The binder covered a surface of loops and helices on YwlE, a low molecular weight protein-tyrosine-phosphatase from Bacillales. That surface mixed aromatic, aliphatic and charged side chains. The binder was a 67-residue miniprotein with a long loop followed by two helices.

Target: MRILFVCTGNTCRSPMAEVLFREQVKDLQMEIASAGVAVFEGQPASLHAQQVLGEKGLAHEHASKQITNDQINQADLIITMTQGHKIAILSHFPEATAKVYSLKEYAYGEQGDITDPYGGSLEIYRATAQELEKDLQAVREKLLKIVNEKNNEYRQDME

Starting design: PEEDERMGYVMPYFDPGIMAEFVRHFGDLLADAAAAGDEERVRRILRQFLRIMFRHRLYQARKRRQQ

Predicted complex (target, then binder):
């Protein structure tokens, strides 16, 4: 299963989401990536994002990437940091409507956005990472429920 | 009309929030490259900025004609 996290510049929110979620689902067979909708390509994650991930023991080499049609087509699930990012993707690729969600929409069925910490203090980045971790745990729980329901359905059919 | 226009590349549509984020990042990257005297990086940053800005305006113009 391939999951793509999307924000604007792919240097703050979506790299943190990628690394945090890859750790949360390392026991599952999932491929985690990130991209941005308006990117200066080849930039590292911001220093504050790197520092926050380092505080959690999560090393990460990152080069910012512009989202492409191939990435959209190859992804099984696309999770955006904001509703605006979702609208941007679907404006140019409406066939993806069934697999593109904002993070809070997918996790909780709610409206809400992850605020851009860019230009903020390290404390703001820590708060953003904490919010991401919580919401991503809800995503993980939802994905596990889907896998378990498929396994139970299979066993019931055999009985 | 359908909004199903694909360009096979970069997403040019952005809301005002996304645009503000992009412009802020541009300003900082350009300032850093200029301070380092790295003219190749300055040119690359400018080219990437203009490409995205022109595609965004082109998309908005096409969308208005289709309304």
């Amino acid at each position: 299963m391939r999951i793509l996290f999307v924000c604007t510049g792919n240097t703050c929110r979506s790299p943190m989401a990628e690394v945090l979620f890859r750790e949360q689902v390392k026991d599952l067979q999932m491929e985690i990536a990130s991209a941005g909708v308006a990117v200066f390509e080849g930039q590292p994650a911001s220093l504050h994002a790197q520092q926050v991930l380092g505080e959690k023991g999560l090393a990460h080499e990152h080069a910012s990437k512009q989202i492409t049609n191939d990435q959209i087509n190859q992804a099984d699930l696309i999770i955006t940091m904001t509703q605006g990012h979702k609208i941007a993707i679907l404006s140019h690729f409406p066939e993806a409507t069934a697999k593109v969600y904002s993070l809070k929409e997918y996790a909780y069925g709610e409206q809400g956005d992850i605020t851009d910490p860019y230009g903020g203090s390290l404390e703001i980045y820590r708060a953003t990472a904490q919010e991401l971790e919580k919401d991503l745990q809800a995503v993980r729980e939802k994905l596990l429920k889907i896998v378990n329901e498929k396994n139970n359905e299979y066993r019931q059919d055999m009985e | 009309p359908e909004e199903d226009e694909r360009m096979g590349y970069v997403m040019p549509y952005f809301d005002p929030g996304i645009m503000a984020e992009f412009v802020r990042h541009f300003g900082d990257l350009l300032a850093d490259a200029a301070a380092a005297g790295d003219e190749e990086r300055v040119r690359r940053i400018l080219r990437q900025f203009l490409r995205i800005m022109f595609r965004h305006r082109l998309y908005q113009a096409r969308k208005r004609r289709q309304q």

At the start, the binder's loop lay against the target's Val37, Ala88 and His92. Its first helix passed the target's Thr8, Arg13, Asp116 and Tyr118, and both helices met the target's Phe40. Every structure and binding effect described here was computed, and none was measured. Each step altered the template, meaning the best design so far, and its changes were carried forward only if they improved the ranking.

## Step 1: Positions 4 and 5

Changing aspartate 4 to glutamate and glutamate 5 to methionine left the ranking about the same. In the binder's loop, Asp4 had no lasting contact and Glu5 only grazed the target's His92. Neither replacement found a partner.

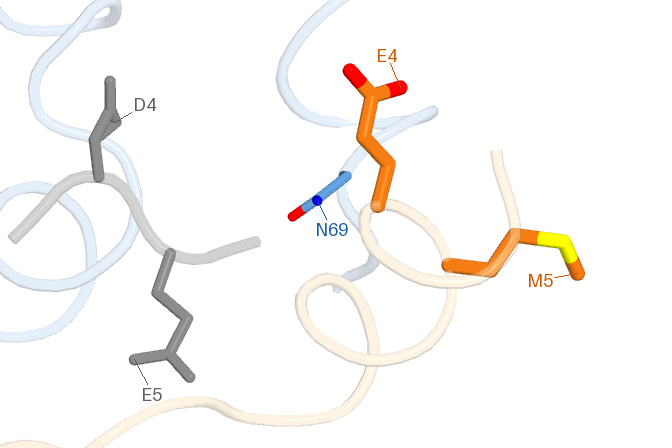
Aspartate 4 to glutamate and glutamate 5 to methionine near target Asn69, with the old binder overlaid on the new pose (old side chains gray, new orange, target residues blue). The close-ups each come from a single predicted structure, whose polar contacts are dashed; the description keeps to bonds found in a majority of the models.

## Step 2: Positions 14 and 26

Phenylalanine 14 to leucine with phenylalanine 26 to tryptophan made little difference to predicted binding. Leu14 loosened the loop's contact with target Val37 and Ala38. In the first helix, Trp26 stayed on target Phe40, reached Val39 and hydrogen-bonded to the Ala38 backbone, but binder Phe22 and His25 left Phe40. Gains and losses may have cancelled.

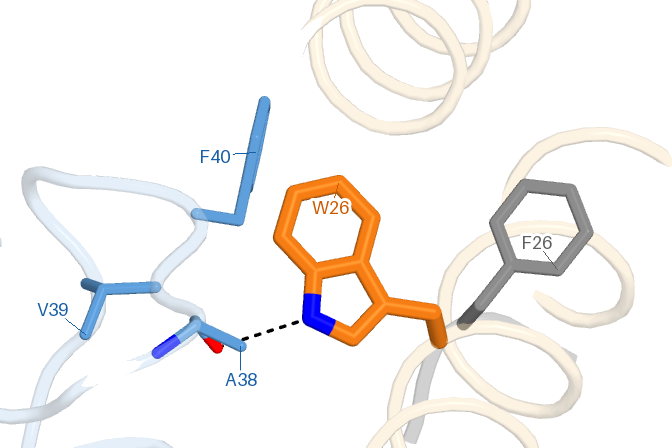
Phenylalanine 26 to tryptophan, beside target Ala38, Val39 and Phe40.

## Step 3: Positions 9 and 26

With tyrosine 9 to phenylalanine and phenylalanine 26 to leucine, the design ranked roughly level with the template. Tyr9 had only brushed target Ile67, whereas Phe9 nestled against Ile67, Asn69, Ile72 and His92. Leu26 kept the contact with target Phe40. The contacts did not explain why the extra packing brought no gain.

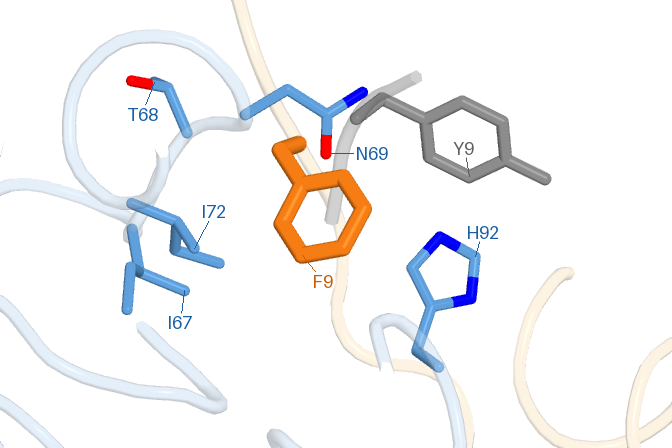
Tyrosine 9 to phenylalanine, among target Ile67, Asn69, Ile72 and His92.

## Step 4: Positions 5 and 48

Glutamate 5 to serine with glutamine 48 to arginine was predicted to strengthen binding, and this design became the template. In the second helix, Gln48 had simply rested on target Phe40. Arg48 did so too, while its longer side chain, rich in hydrogen-bond donors, reached the target's Val39 backbone and Gln66. Ser5 had no lasting contact, so arginine seemed the likelier cause, although binder Asp4 also gained a hydrogen bond to target Asn69.

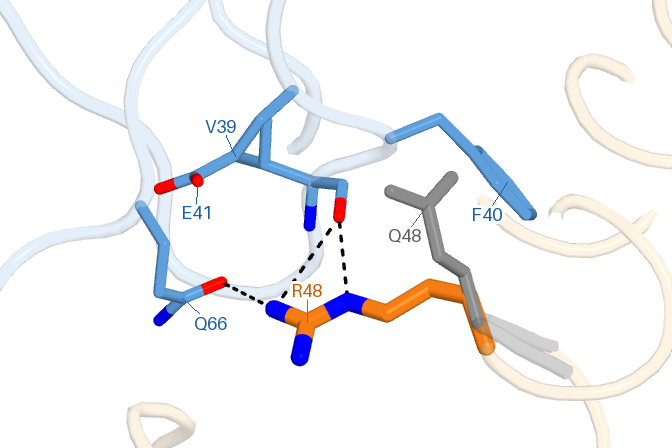
Glutamine 48 to arginine, with target Val39, Phe40, Glu41 and Gln66.

## Step 5: Positions 3, 21, 29 and 48

Together, glutamate 3 to glutamine, glutamate 21 to tyrosine, leucine 29 to glutamine and arginine 48 to aspartate ranked far worse. The binder could no longer be placed reliably on the target. Glu21 had formed a salt bridge with target Arg13, Leu29 had covered target Phe40 and Gln43, and Arg48 had donated hydrogen bonds that aspartate could not supply. Any of these losses could have contributed.

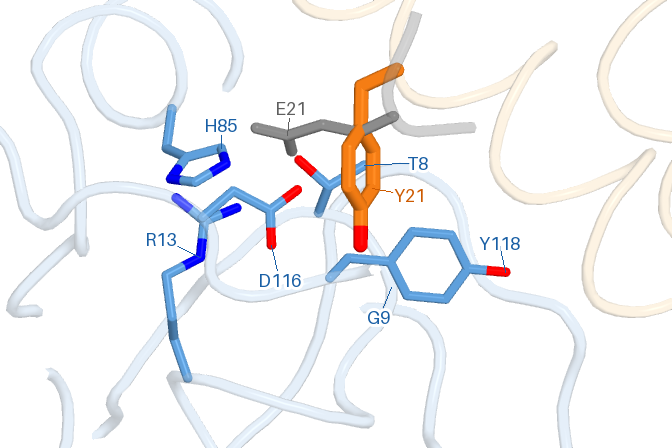
Glutamate 21 to tyrosine, with target Thr8, Arg13, Asp116 and Tyr118.

## Step 6: Positions 3 and 24

Glutamate 3 to isoleucine with arginine 24 to glycine was expected to hurt. Position 3 had no steady partner before or after. In the first helix, Arg24 had paired with the negative charge of target Asp116 and leaned on Tyr118, whereas glycine hardly reached the ring. The lost salt bridge was a plausible cause, as was glycine's tendency to destabilize helices.

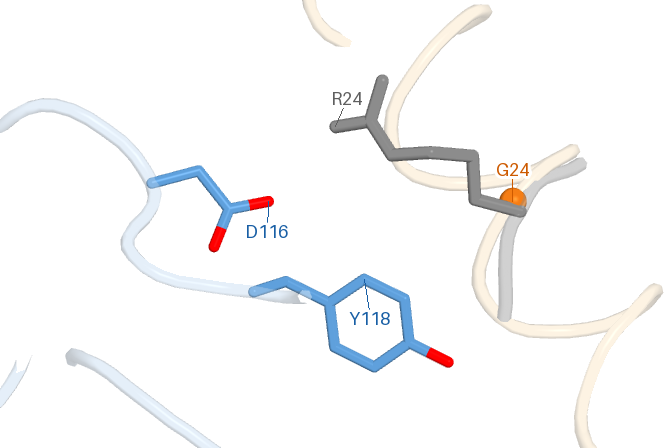
Arginine 24 to glycine, opposite target Asp116 and Tyr118.

## Step 7: Positions 10 and 13

After valine 10 to isoleucine and tyrosine 13 to phenylalanine, the design was predicted to bind more weakly. Neither loop residue had engaged the target, and Phe13 still did not. Ile10 settled on target Val37, Ala88 and His92, but binder Met11 lost Val37 and Ala88. The new contact may have displaced a better one.

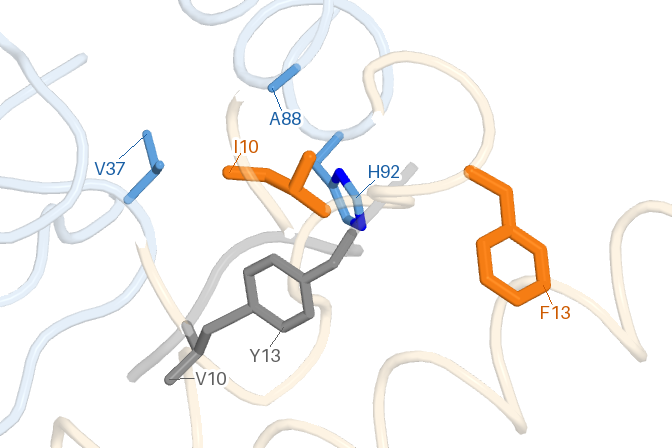
Valine 10 to isoleucine and tyrosine 13 to phenylalanine, old binder overlaid on the new pose, with target Val37, Ala88 and His92.

## Step 8: Positions 3, 10, 11 and 21

Glutamate 3 to serine, valine 10 to glutamine, methionine 11 to leucine and glutamate 21 to tyrosine ranked worse as a set. The binder shifted, with positions 3 and 10 still unengaged. Flexible Met11 had filled a largely hydrophobic target patch including Val37, Ile67, Ile89 and Phe93, while branched Leu11 met only Ile87. Tyr21 lay against target Thr8, Asp116 and Tyr118, but lacked glutamate's hydrogen bond to Thr8 and salt bridge to Arg13. Either loss could have caused the decline.

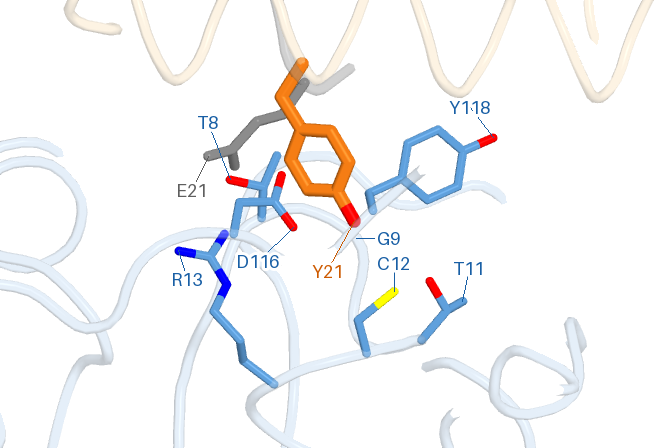
Glutamate 21 to tyrosine, near target Thr8, Cys12, Arg13, Asp116 and Tyr118.

## Step 9: Positions 3 and 7

Predicted binding held steady with glutamate 3 to glutamine and methionine 7 to glutamate. Neither loop position had a lasting contact in either form. Binder Asp4 lost its hydrogen bond to target Asn69, which suggested that this bond mattered little.

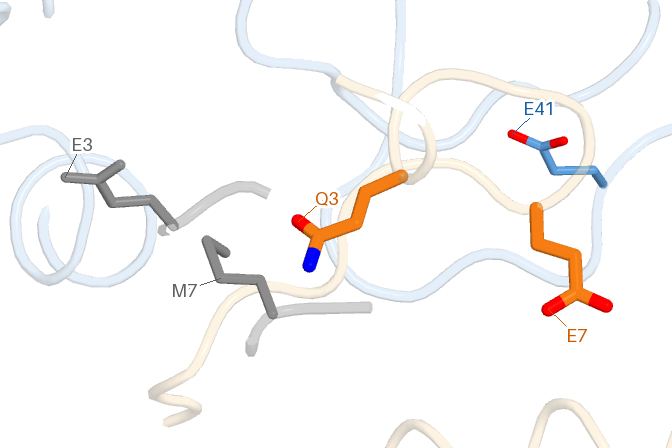
Glutamate 3 to glutamine and methionine 7 to glutamate, old binder overlaid on the new pose, with target Glu41.

## Step 10: Positions 9 and 21

Tyrosine 9 to isoleucine with glutamate 21 to methionine was predicted to weaken binding greatly, and no dependable arrangement of the complex emerged. Tyr9 had contacted target Gln66, and Glu21 had held target Thr8 and Arg13. Uncharged methionine could not replace that salt bridge. Every design lacking Glu21 had fared poorly, though each carried other changes too.

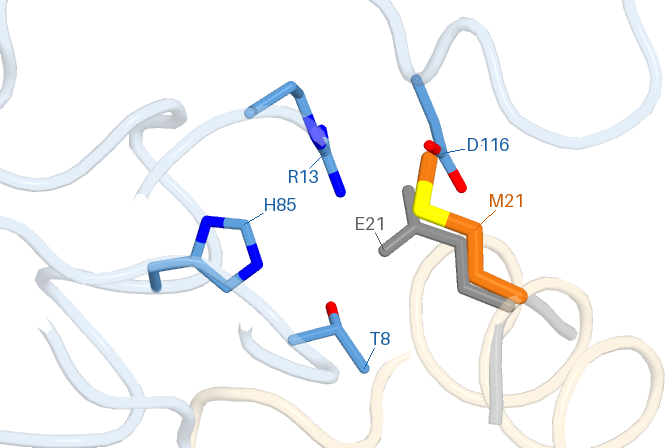
Glutamate 21 to methionine, overlaid on the earlier design's pose, with target Thr8, Arg13, His85 and Asp116.

## Step 11: Positions 14 and 18

Phenylalanine 14 to leucine with isoleucine 18 to threonine ranked better and gave a new template. Phe14 had been skimming target Ala88, whereas Leu14 sat against Val37. In the first helix, the smaller, more polar Thr18 met target Thr8 in place of Gly84 and His85. Binder Asp15 now lay on Gly84, and binder Tyr9 hydrogen-bonded to target Asn69. Leu14 had brought no gain in step 2, so the benefit probably depended on Thr18 or on the altered surroundings.

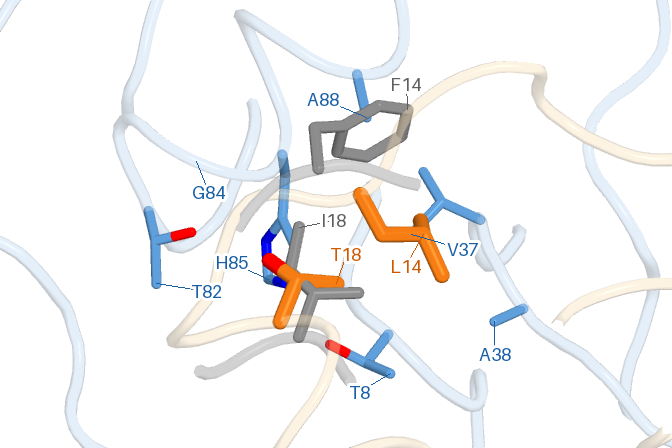
Isoleucine 18 to threonine and phenylalanine 14 to leucine, with target Thr8, Val37, Gly84, His85 and Ala88.

## Step 12: Positions 18 and 29

Threonine 18 to arginine with leucine 29 to serine was expected to hurt badly. Arg18 traded target Thr8 for Thr82, Gly84 and His85, and brought its positive charge close to the target's Arg13. Ser29 hydrogen-bonded to target Gln43 but gave up leucine's cover of Phe40. Repulsion and lost hydrophobic packing were both plausible causes.

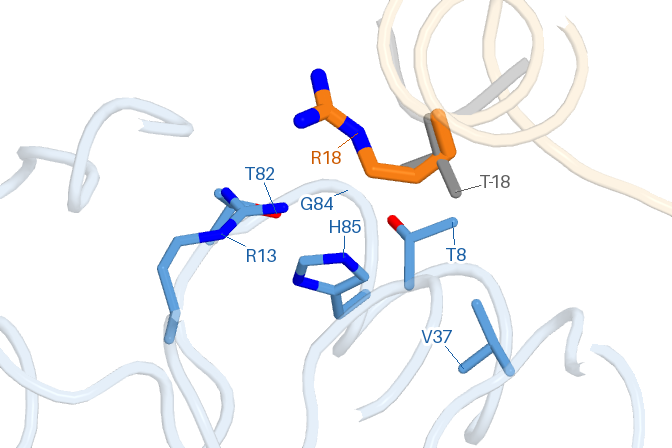
Threonine 18 to arginine, near target Thr8, Arg13, Thr82, Gly84 and His85.

## Step 13: Positions 6 and 44

Arginine 6 to lysine and arginine 44 to lysine scarcely moved the ranking. In the second helix, Lys44 lay along target Phe40 as arginine had. In the loop, Lys6 did not keep the salt bridge to target Glu41, which therefore appeared dispensable.

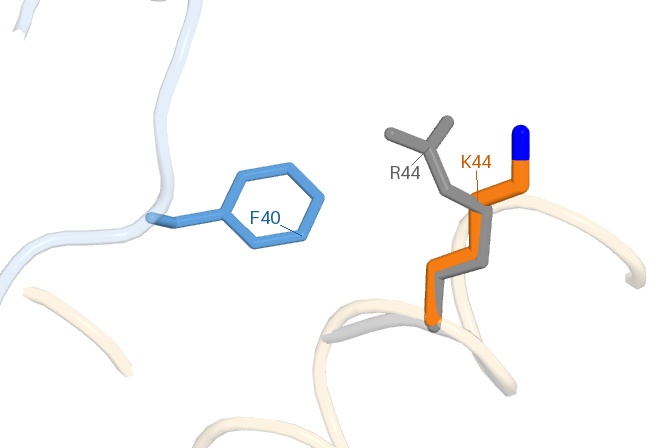
Arginine 44 to lysine, beside target Phe40.

## Step 14: Positions 17, 22, 28 and 41

Glycine 17 to glutamate, phenylalanine 22 to alanine, aspartate 28 to alanine and arginine 41 to leucine were together expected neither to help nor to hurt. Position 17 stayed out of contact, and Ala22 kept only a trace of the packing on target Ala38. Ala28 still touched target Tyr118 but lost the hydrogen bond. Leu41, in the second helix, exchanged a hydrogen bond to target Gln43 for contact with Phe40, perhaps offsetting the losses.

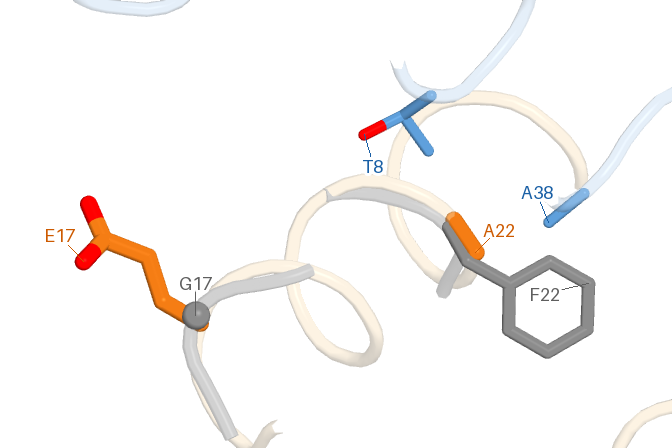
Phenylalanine 22 to alanine and glycine 17 to glutamate, with target Thr8 and Ala38.

## Step 15: Positions 48 and 52

With arginine 48 to serine and isoleucine 52 to methionine, the design was predicted to bind far more weakly. Ser48 still touched target Phe40, but the short side chain made no hydrogen bonds to Val39 or Gln66. One helical turn away, Met52 lost isoleucine's contact with target Ala38. The result fitted the role inferred for Arg48 in step 4, although Met52 may have shared the blame.

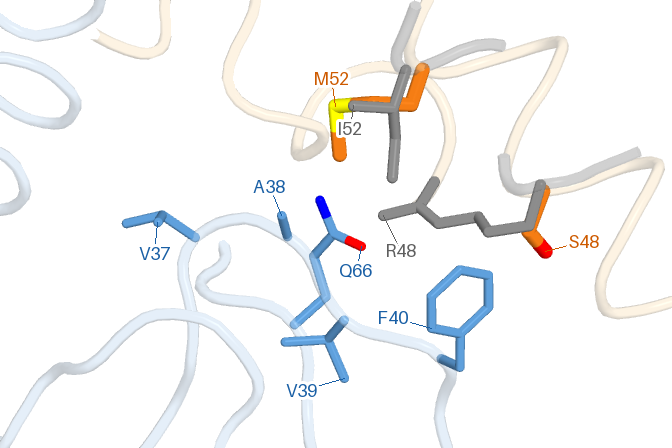
Arginine 48 to serine and isoleucine 52 to methionine, with target Ala38, Val39, Phe40 and Gln66.

## Step 16: Positions 18 and 28

Threonine 18 to serine with aspartate 28 to threonine ranked about equal to the template. Ser18 touched target Thr8 more lightly than threonine had, suggesting that either small polar residue would serve. Thr28 stayed against target Tyr118 without aspartate's hydrogen bond, which again seemed unnecessary.

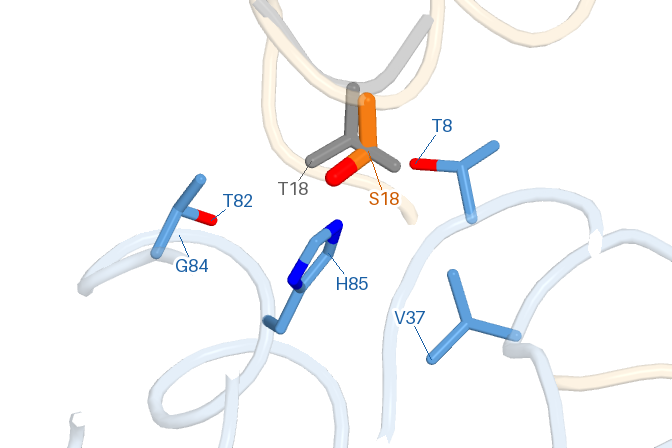
Threonine 18 to serine, with target Thr8, Val37, Gly84 and His85.

## Step 17: Positions 7, 9, 41 and 50

Methionine 7 to arginine, tyrosine 9 to isoleucine, arginine 41 to leucine and leucine 50 to arginine gave a design predicted to bind more tightly, and all were kept. Met7 had rested on target Phe40, whereas Arg7 lightly brushed Ile67 through Asn69. Ile9 lost tyrosine's hydrogen bonds to target Asn69, but its backbone bonded to Gln66 and the Ile67 backbone, and it packed against Ile67, Thr68, Asn69 and His92. Binder Ser5 gained hydrogen bonds to target Asp70. Leu41 again swapped target Gln43 for Phe40, and position 50 remained unengaged.

Backbone pairing along the loop may have produced the gain, though no change was isolated. Since Ile9 was tolerated here, losing Glu21 became the likelier explanation for step 10.

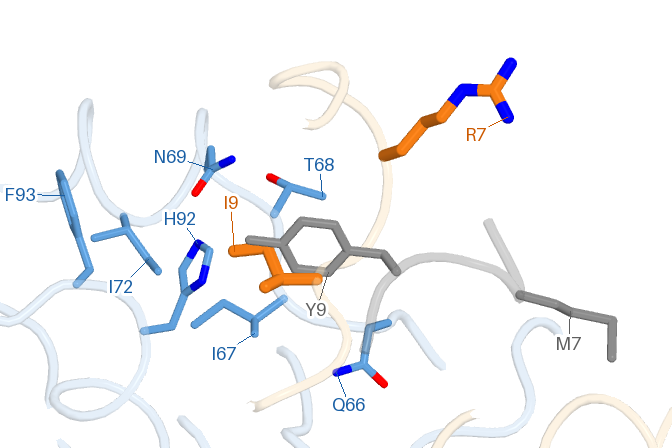
Tyrosine 9 to isoleucine and methionine 7 to arginine, with target Gln66, Ile67, Thr68, Asn69 and His92.

## What the target wanted

The design from step 17 was the best overall. It combined the changes from steps 4, 11 and 17, ranked far better than the start, and had a confidently predicted interface.

Final design: PEEDSRRGIVMPYLDPGTMAEFVRHFGDLLADAAAAGDEELVRRILRRFRRIMFRHRLYQARKRRQQ

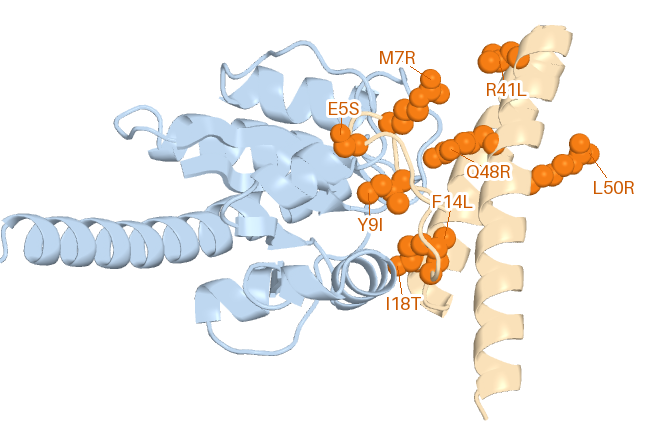
The final complex, with the target pale blue, the binder pale orange and side chains that differ from the start as orange spheres.

The predictions favored complementary charges on the binder's first helix, with Glu21 facing target Arg13 and Arg24 facing target Asp116. On the second helix they favored a long hydrogen-bond donor, Arg48, reaching the target's Val39 backbone and Gln66. Hydrophobic binder residues at 26, 29, 41 and 45 surrounded target Phe40, and Ile52 covered target Ala38. The favored loop placed Met11 and Leu14 against target Val37 and paired its backbone, at Ser5 and Ile9, with the target's stretch from Gln66 to Asp70. Binder position 18 appeared to suit a small polar side chain, while 6, 22, 28 and 44 tolerated the replacements tried.

Because changes came in groups, these assignments remained inferences. Within that limit, the predictions argued against removing the binder's charges at 21, 24 or 48, disturbing its Met11, making its position 29 polar, or placing a positive charge beside the target's Arg13.